Side-chain changes in a minibinder against a polymerase nucleotidyl transferase domain

The surface covered by the binder combined hydrophobic side chains from helices and strands with charged and aromatic residues in neighboring loops. It belonged to a polymerase nucleotidyl transferase domain-containing protein from unclassified Halobacteriales, and the binder was a three-helix protein of 70 residues.

Target sequence: MNDRVIRRACEAIDDIAARHALAIERIVVFGSYTREDDDETSDLDVVVVSPDWADETDRYARPIPLLLKWPREELPVPDIVPLTPEEFERRSNEEHDIVRTAVRTGLTVEP

Starting binder: MKRAIRKLKAIVDEKLKDEEAKEKALEMIEDFEELFENGDGEDADNQREASRAIFDILDFIQESAEEEEQ

Here is the predicted structure of the unmutated complex.
Amino acid sequence: MNDRVIRRACEAIDDIAARHALAIERIVVFGSYTREDDDETSDLDVVVVSPDWADETDRYARPIPLLLKWPREELPVPDIVPLTPEEFERRSNEEHDIVRTAVRTGLTVEP
Amino acid sequence: MKRAIRKLKAIVDEKLKDEEAKEKALEMIEDFEELFENGDGEDADNQREASRAIFDILDFIQESAEEEEQ
Repeated sequence: MNDRVIRRACEAIDDIAARHALAIERIVVFGSYTREDDDETSDLDVVVVSPDWADETDRYARPIPLLLKWPREELPVPDIVPLTPEEFERRSNEEHDIVRTAVRTGLTVEP
Repeated sequence: MKRAIRKLKAIVDEKLKDEEAKEKALEMIEDFEELFENGDGEDADNQREASRAIFDILDFIQESAEEEEQ
């Protein structure tokens, strides 16, 4: 598990979100960075949960502030799954949903 | 999708002045729209692929803006 990358990614998400008045309820990092099999070219898989996205029904627009300000020279390329708390709760209980897998095998960070 | 496209185009207008760079960025945005406009927005593969496509567009915009500064 690459604790430094995960910590820095969560800090970046929190910092960017604060500048955009985006409340972060939960971050779940999953995939290769939660295991010892990551490499420098691996993408950072992350679920980000915000209640403020209940007002942004265009889910493609949700991650833009995070992606625009992402510290690309410091952190891996992020693959963001941007959910509301309601979407997160629903999908984390669905048998074959990647969100459920992420919760079961990943690292959950609450701000 | 329409809000995402509007936001990306606004970023192009804000960051870039070179018309060739703006035209390329707009082409990338159009390609993104075509690729994802009929996709299932709740499908996890689509969400991650769209995140990556948007990141690539933003990366191009930022690198182009840095070149204009030289």

Every structure here, and every gain, loss or tie, was a computational estimate rather than a measurement. Each mutant was built on the best design so far, called the reference, and compared with it. Mutations always refer to the binder.

1. In A4Y+Q62F, A4 of the first helix had lain against target Y60 and A61, its backbone hydrogen-bonded to D58, while Q62 of the third helix had bonded to the target's L68 backbone. The interaction was predicted to keep the strength of the reference, which stayed in place. Y4 added packing on target D58, and F62 traded its bond for packing on L68 and R72. Binder M1 and K2 lost their contacts, possibly offsetting any gain.

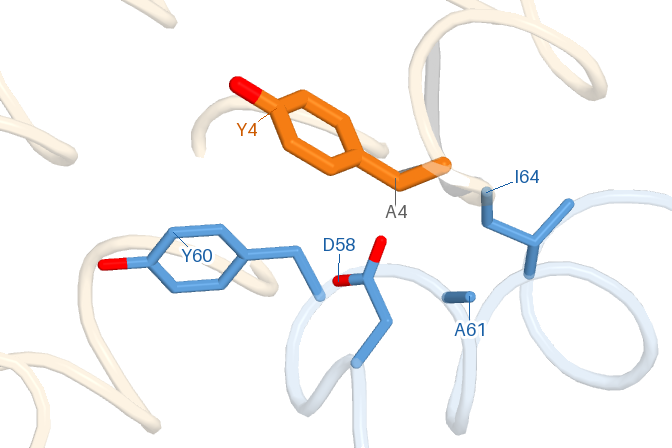
A4Y beside target D58, Y60, A61 and I64, with the old side chain gray, the new one orange and target residues blue. Throughout, dashed lines are the polar contacts of just the one model drawn; the description keeps to bonds found in a majority of the models.

2. E42M+A44G changed a loop glutamate that formed salt bridges with target R59 and R90 and a backbone bond to R91, and an alanine resting on target I98. Recognition of the target was expected to continue unaltered, and neither mutation was kept. M42 had no stable partner and G44 only grazed the surface, suggesting that the original contacts contributed little.

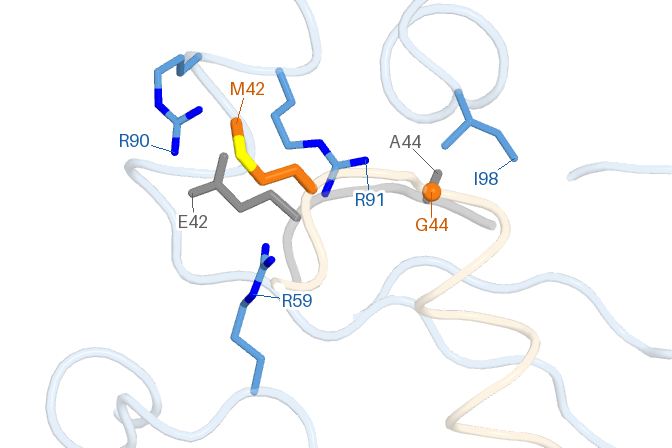
E42M+A44G with target R59, R90, R91 and I98.

3. F32I+L58Q replaced a second-helix phenylalanine touching target Y60 and a third-helix leucine packed against target L67 and L68. With both applied, predicted binding was greatly reduced, and the pair was dropped. I32 no longer reached the target. Q58 stayed against the leucines and bonded to the target's I64 backbone, but an amide probably suited that hydrophobic patch poorly. Either mutation could have caused the loss.

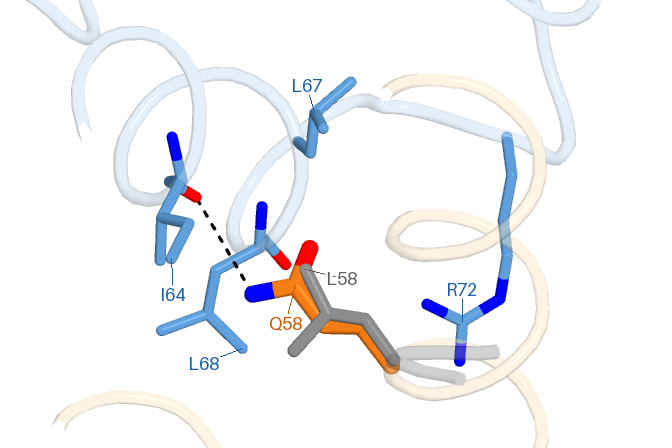
L58Q with target I64, L67, L68 and R72.

4. E42Q alone removed the charge that paired with target R59 and R90. The modelled interaction held its strength, leaving the reference unchanged. Q42 merely brushed target R59 and R91. As in mutant 2, the salt bridges seemed dispensable, perhaps because water competes well for exposed charges.

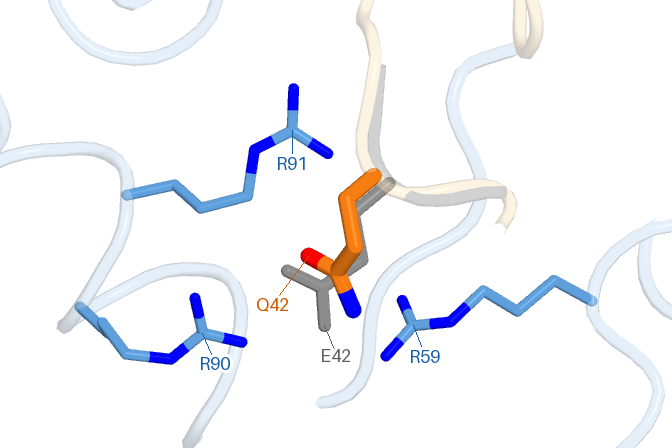
E42Q with target R59, R90 and R91.

5. In K2E+F55W, the K2 backbone had bonded to target D58, and F55 of the third helix had occupied a pocket formed by target L67, W70, R72, V77 and P78. Predicted recognition stayed about the same, so the pair was not retained. W55 touched the same pocket residues, while E2 hardly reached the acidic D58. A tie could not distinguish two neutral mutations from two opposing ones.

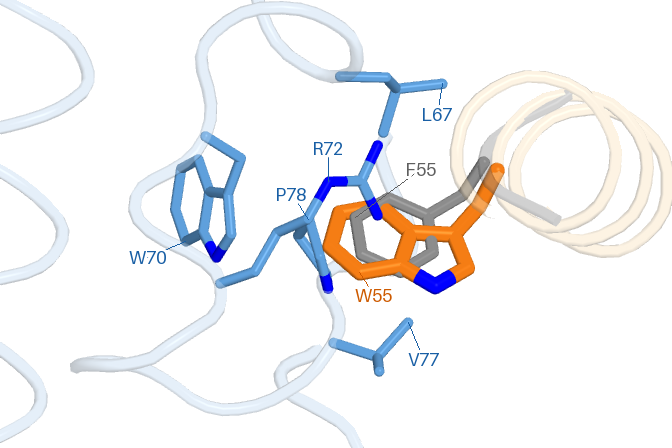
F55W with target L67, W70, R72, V77 and P78.

6. F55H+D59F altered the pocket phenylalanine and the binder aspartate that formed a salt bridge with target R72. Computed binding was maintained, and the reference stood. H55 bonded to target R72 but packed only on V77, while F59 lay against R72. These new contacts may have compensated for the emptier pocket.

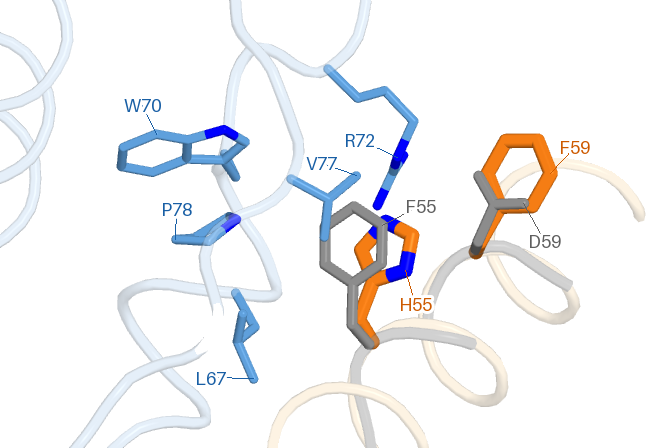
F55H+D59F with target L67, W70, R72, V77 and P78.

7. M1P+K7E+F55W+D59V changed M1, which touched target D58 and Y60, and K7, which lay on target A61 and I64, along with the pocket residue and the partner of target R72. The predicted interaction was about as strong as the reference's, and nothing was carried forward. W55 filled the pocket and P1 still met target Y60, but E7 and V59 made only glancing contact. Those losses could have masked a gain elsewhere.

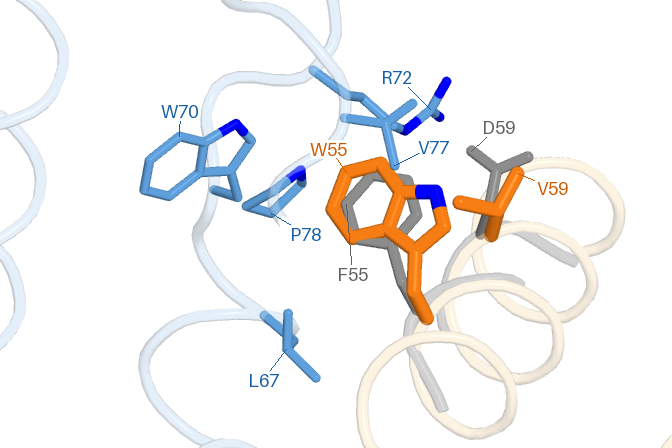
F55W+D59V with target L67, W70, R72, V77 and P78.

8. R52W+F55W combined the pocket mutation with replacement of a third-helix arginine that bridged target D43 and D79 and touched V77. Recognition was computed to remain level, so the reference was kept. W55 preserved the pocket contacts, whereas W52 scarcely touched the aspartates. Giving up arginine at this acidic spot may have carried a hidden cost.

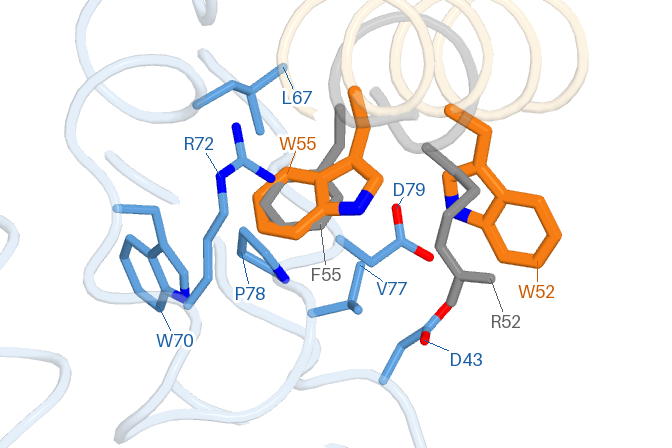
R52W+F55W with target D43, L67, W70, R72, V77, P78 and D79.

9. F36K replaced a second-helix residue that packed on target Y60 and bonded to it through the backbone. Predicted binding was maintained, and the mutation was set aside. K36 lost the bond but still lay against Y60, so the methylene groups of lysine apparently served in place of a ring.

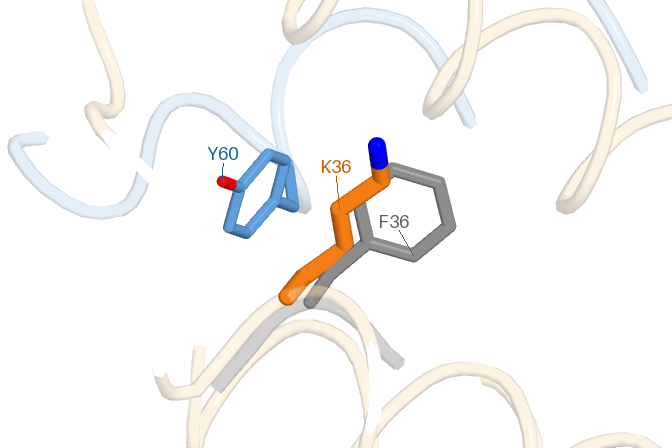
F36K with target Y60.

10. F55W was made alone, in the pocket lined by target L67, W70, R72, V77 and P78. The interaction gained predicted strength, and this mutant became the reference. The partners did not change, so the larger indole probably filled the same space more completely. In hindsight, the accompanying mutations in mutants 5, 7 and 8 may have cancelled this benefit.

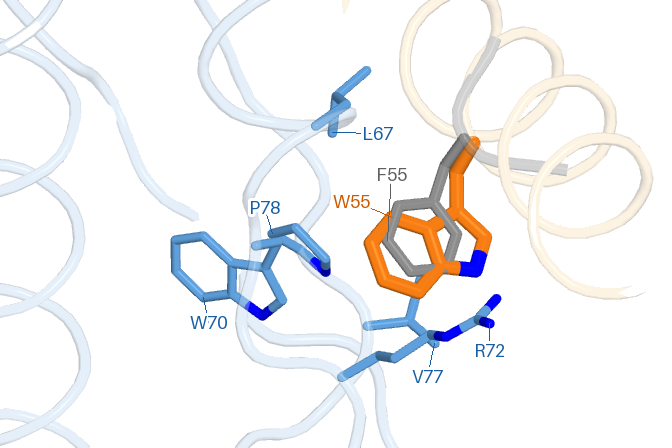
F55W with target L67, W70, R72, V77 and P78.

11. K2E+D45T+W55H+Q62N changed the pocket tryptophan, K2 with its backbone bond to target D58, and binder D45 and Q62, which in this reference only grazed target I98 and R72, respectively. Recognition was predicted to deteriorate, and the set was discarded. E2 kept its bond, T45 had no stable contact, and N62 bonded to the target's L68 backbone. H55 retained only target V77, making lost pocket packing the likeliest cause, although it was not isolated.

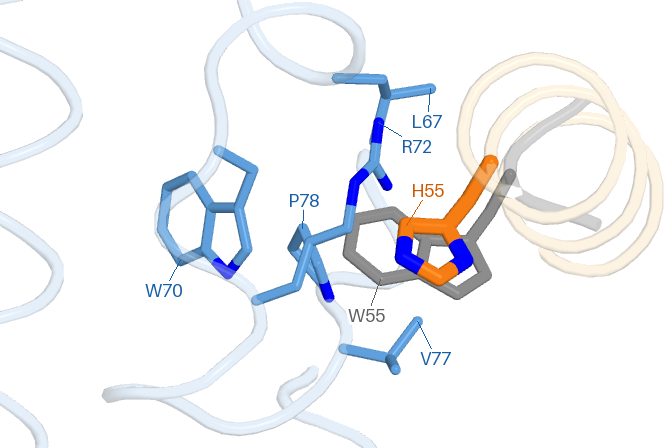
W55H with target L67, W70, R72, V77 and P78.

12. In K15Y+R48M, K15 of the first helix had sat near the like charge of target K69. R48 of the third helix had formed a salt bridge with target D45 and touched D79, V81 and I98. With both applied, modelled binding was enhanced, and the pair entered the reference. Y15 lightly touched target L68 and K69, while M48 packed on target F30, D45, D79 and V81. Relief of repulsion, a better hydrophobic fit on the strands, or both could have been responsible.

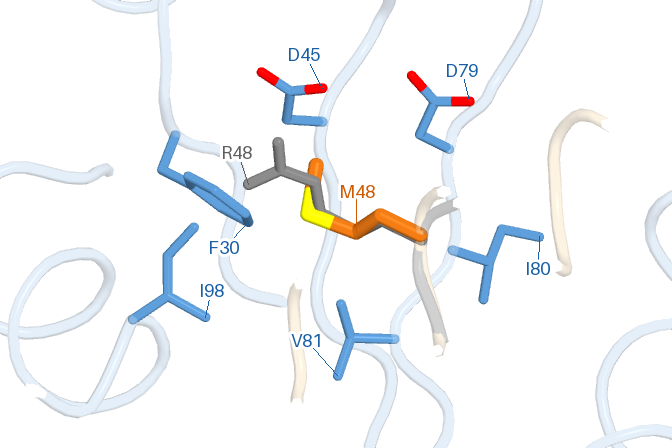
R48M with target F30, D45, D79, I80, V81 and I98.

13. A4H+G39K+D40P+G41S changed the alanine beside target D58, Y60 and A61, plus a stretch of loop that at most brushed target R59 and Y60. The predicted interaction grew stronger, and all four mutations were carried forward. H4 added a side-chain hydrogen bond to target D58, the K39 backbone bonded to Y60, and S41 packed on R59 and Y60. P40 made little contact but may have stiffened a glycine-rich loop. No single mutation could be credited.

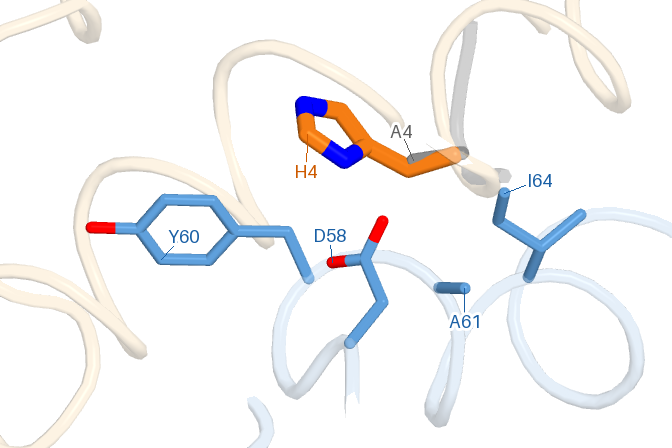
A4H with target D58, Y60, A61 and I64.

14. K2A+Q62R replaced a lysine now barely reaching target D58 and a glutamine bonded to target R72 and the L68 backbone. Recognition was expected to continue unaltered, and the reference stayed. A2 remained marginal. R62 bonded to the backbones of target L67 and L68 but brought its charge close to R72, effects that may have balanced.

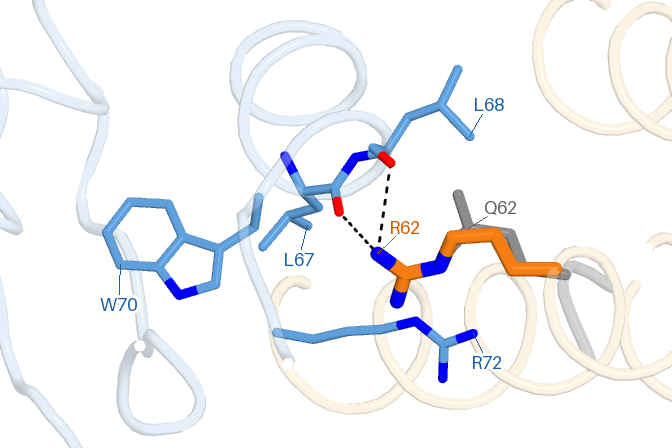
Q62R with target L67, L68, W70 and R72.

15. K39I+I54F changed the loop lysine whose backbone bonded to target Y60 and a third-helix isoleucine seated against target I64 and L67. Predicted binding fell sharply, and both were discarded. The binder could not be placed with confidence, so no new contacts could be read. Crowding by phenylalanine was plausible, but so was disturbance of the loop.

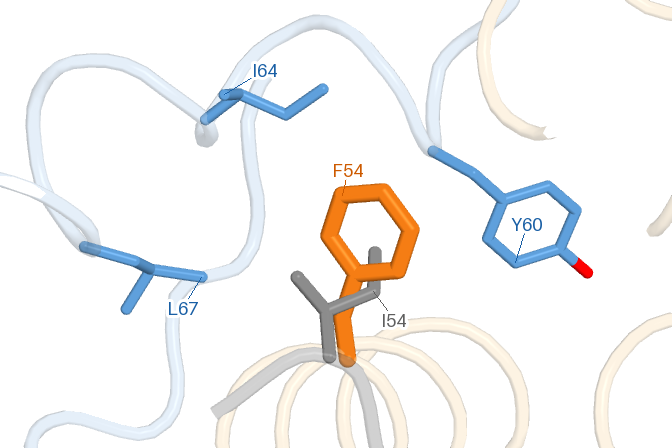
I54F with target Y60, I64 and L67.

16. W55L put an aliphatic side chain in place of the tryptophan touching target L67, W70, R72, V77 and P78. The computed interaction lost strength against the reference, and tryptophan was retained. L55 no longer reached target W70 or P78, and binder S51 lost its bond to the target's I80 backbone. Leucine was probably too small for the pocket.

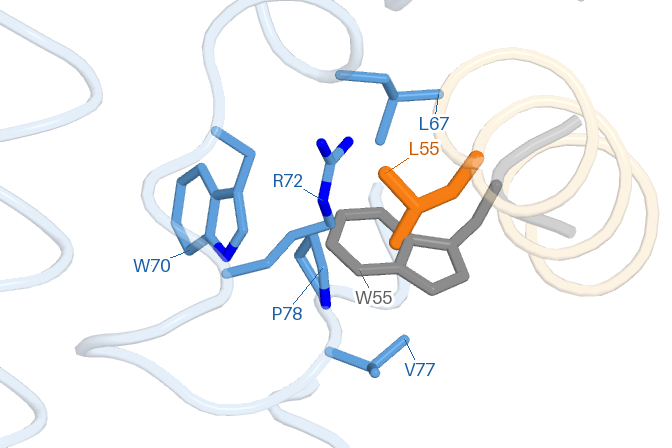
W55L with target L67, W70, R72, V77 and P78.

17. L8K+I11S+P40F+L58A changed the loop proline near target Y60 and three hydrophobic residues: L8 on target I64, I11 on L68, and L58 on L67 and L68. Recognition was predicted to deteriorate severely, and the set was dropped. No reliable arrangement of the complex emerged. Stripping hydrophobic cover from the target helix was a likely cause, though the binder's own fold might also have suffered.

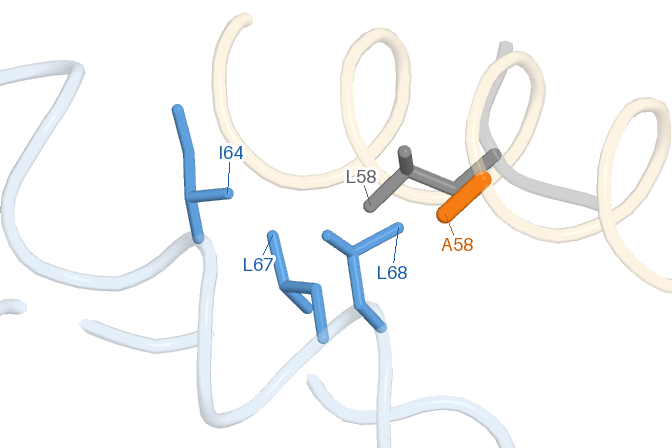
L58A with target I64, L67 and L68.

18. N46Y enlarged a third-helix residue that only skimmed target Y60. Modelled binding was maintained, and the reference did not change. Y46 was just as peripheral, so its ring apparently found nothing more to grip.

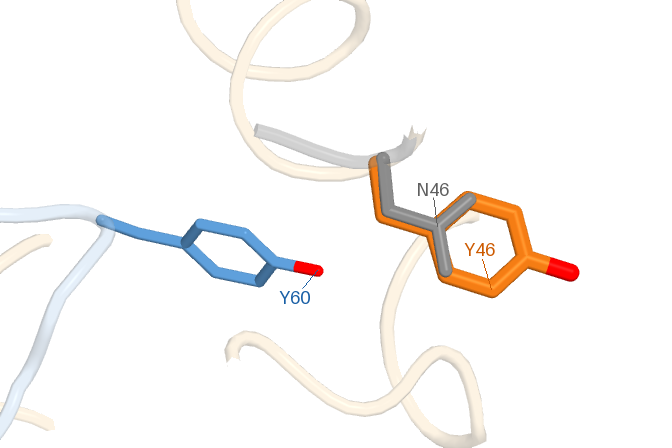
N46Y with target Y60.

The best design overall was mutant 13, carrying A4H+K15Y+G39K+D40P+G41S+R48M+F55W relative to the start. It was predicted to bind far better than the starting binder, with a confidently modelled interface.

Final binder: MKRHIRKLKAIVDEYLKDEEAKEKALEMIEDFEELFENKPSEDADNQMEASRAIWDILDFIQESAEEEEQ

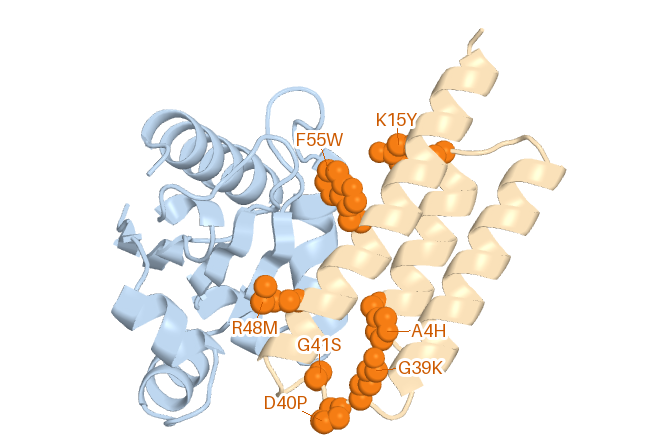
The final complex, with the target pale blue, the binder pale orange and side chains that differ from the start as orange spheres.

The predictions favored a hydrophobic center built mainly on the binder's third helix. The clearest preference was tryptophan at position 55, which outperformed both phenylalanine and leucine in the pocket beside target W70 and P78. Aliphatic residues at binder 8, 11, 54 and 58 covered target I64, L67 and L68. Every mutant that altered them fared far worse, although each carried other mutations too.

Around that center, the favored combinations had methionine at 48 against target F30 and V81, an uncharged residue at 15 near target K69, histidine at 4 bonding to target D58, and a K39, P40, S41 loop against target R59 and Y60. Binder R52 and D59 supplied complementary charges for target D43 and D79 and for R72, respectively, though neither was tested alone. Binder positions 36, 42 and 46 tolerated the changes tried. The predictions argued against shrinking the side chain at 55 and, more tentatively, against added bulk at 54 or small, polar or charged residues over the target's hydrophobic helix.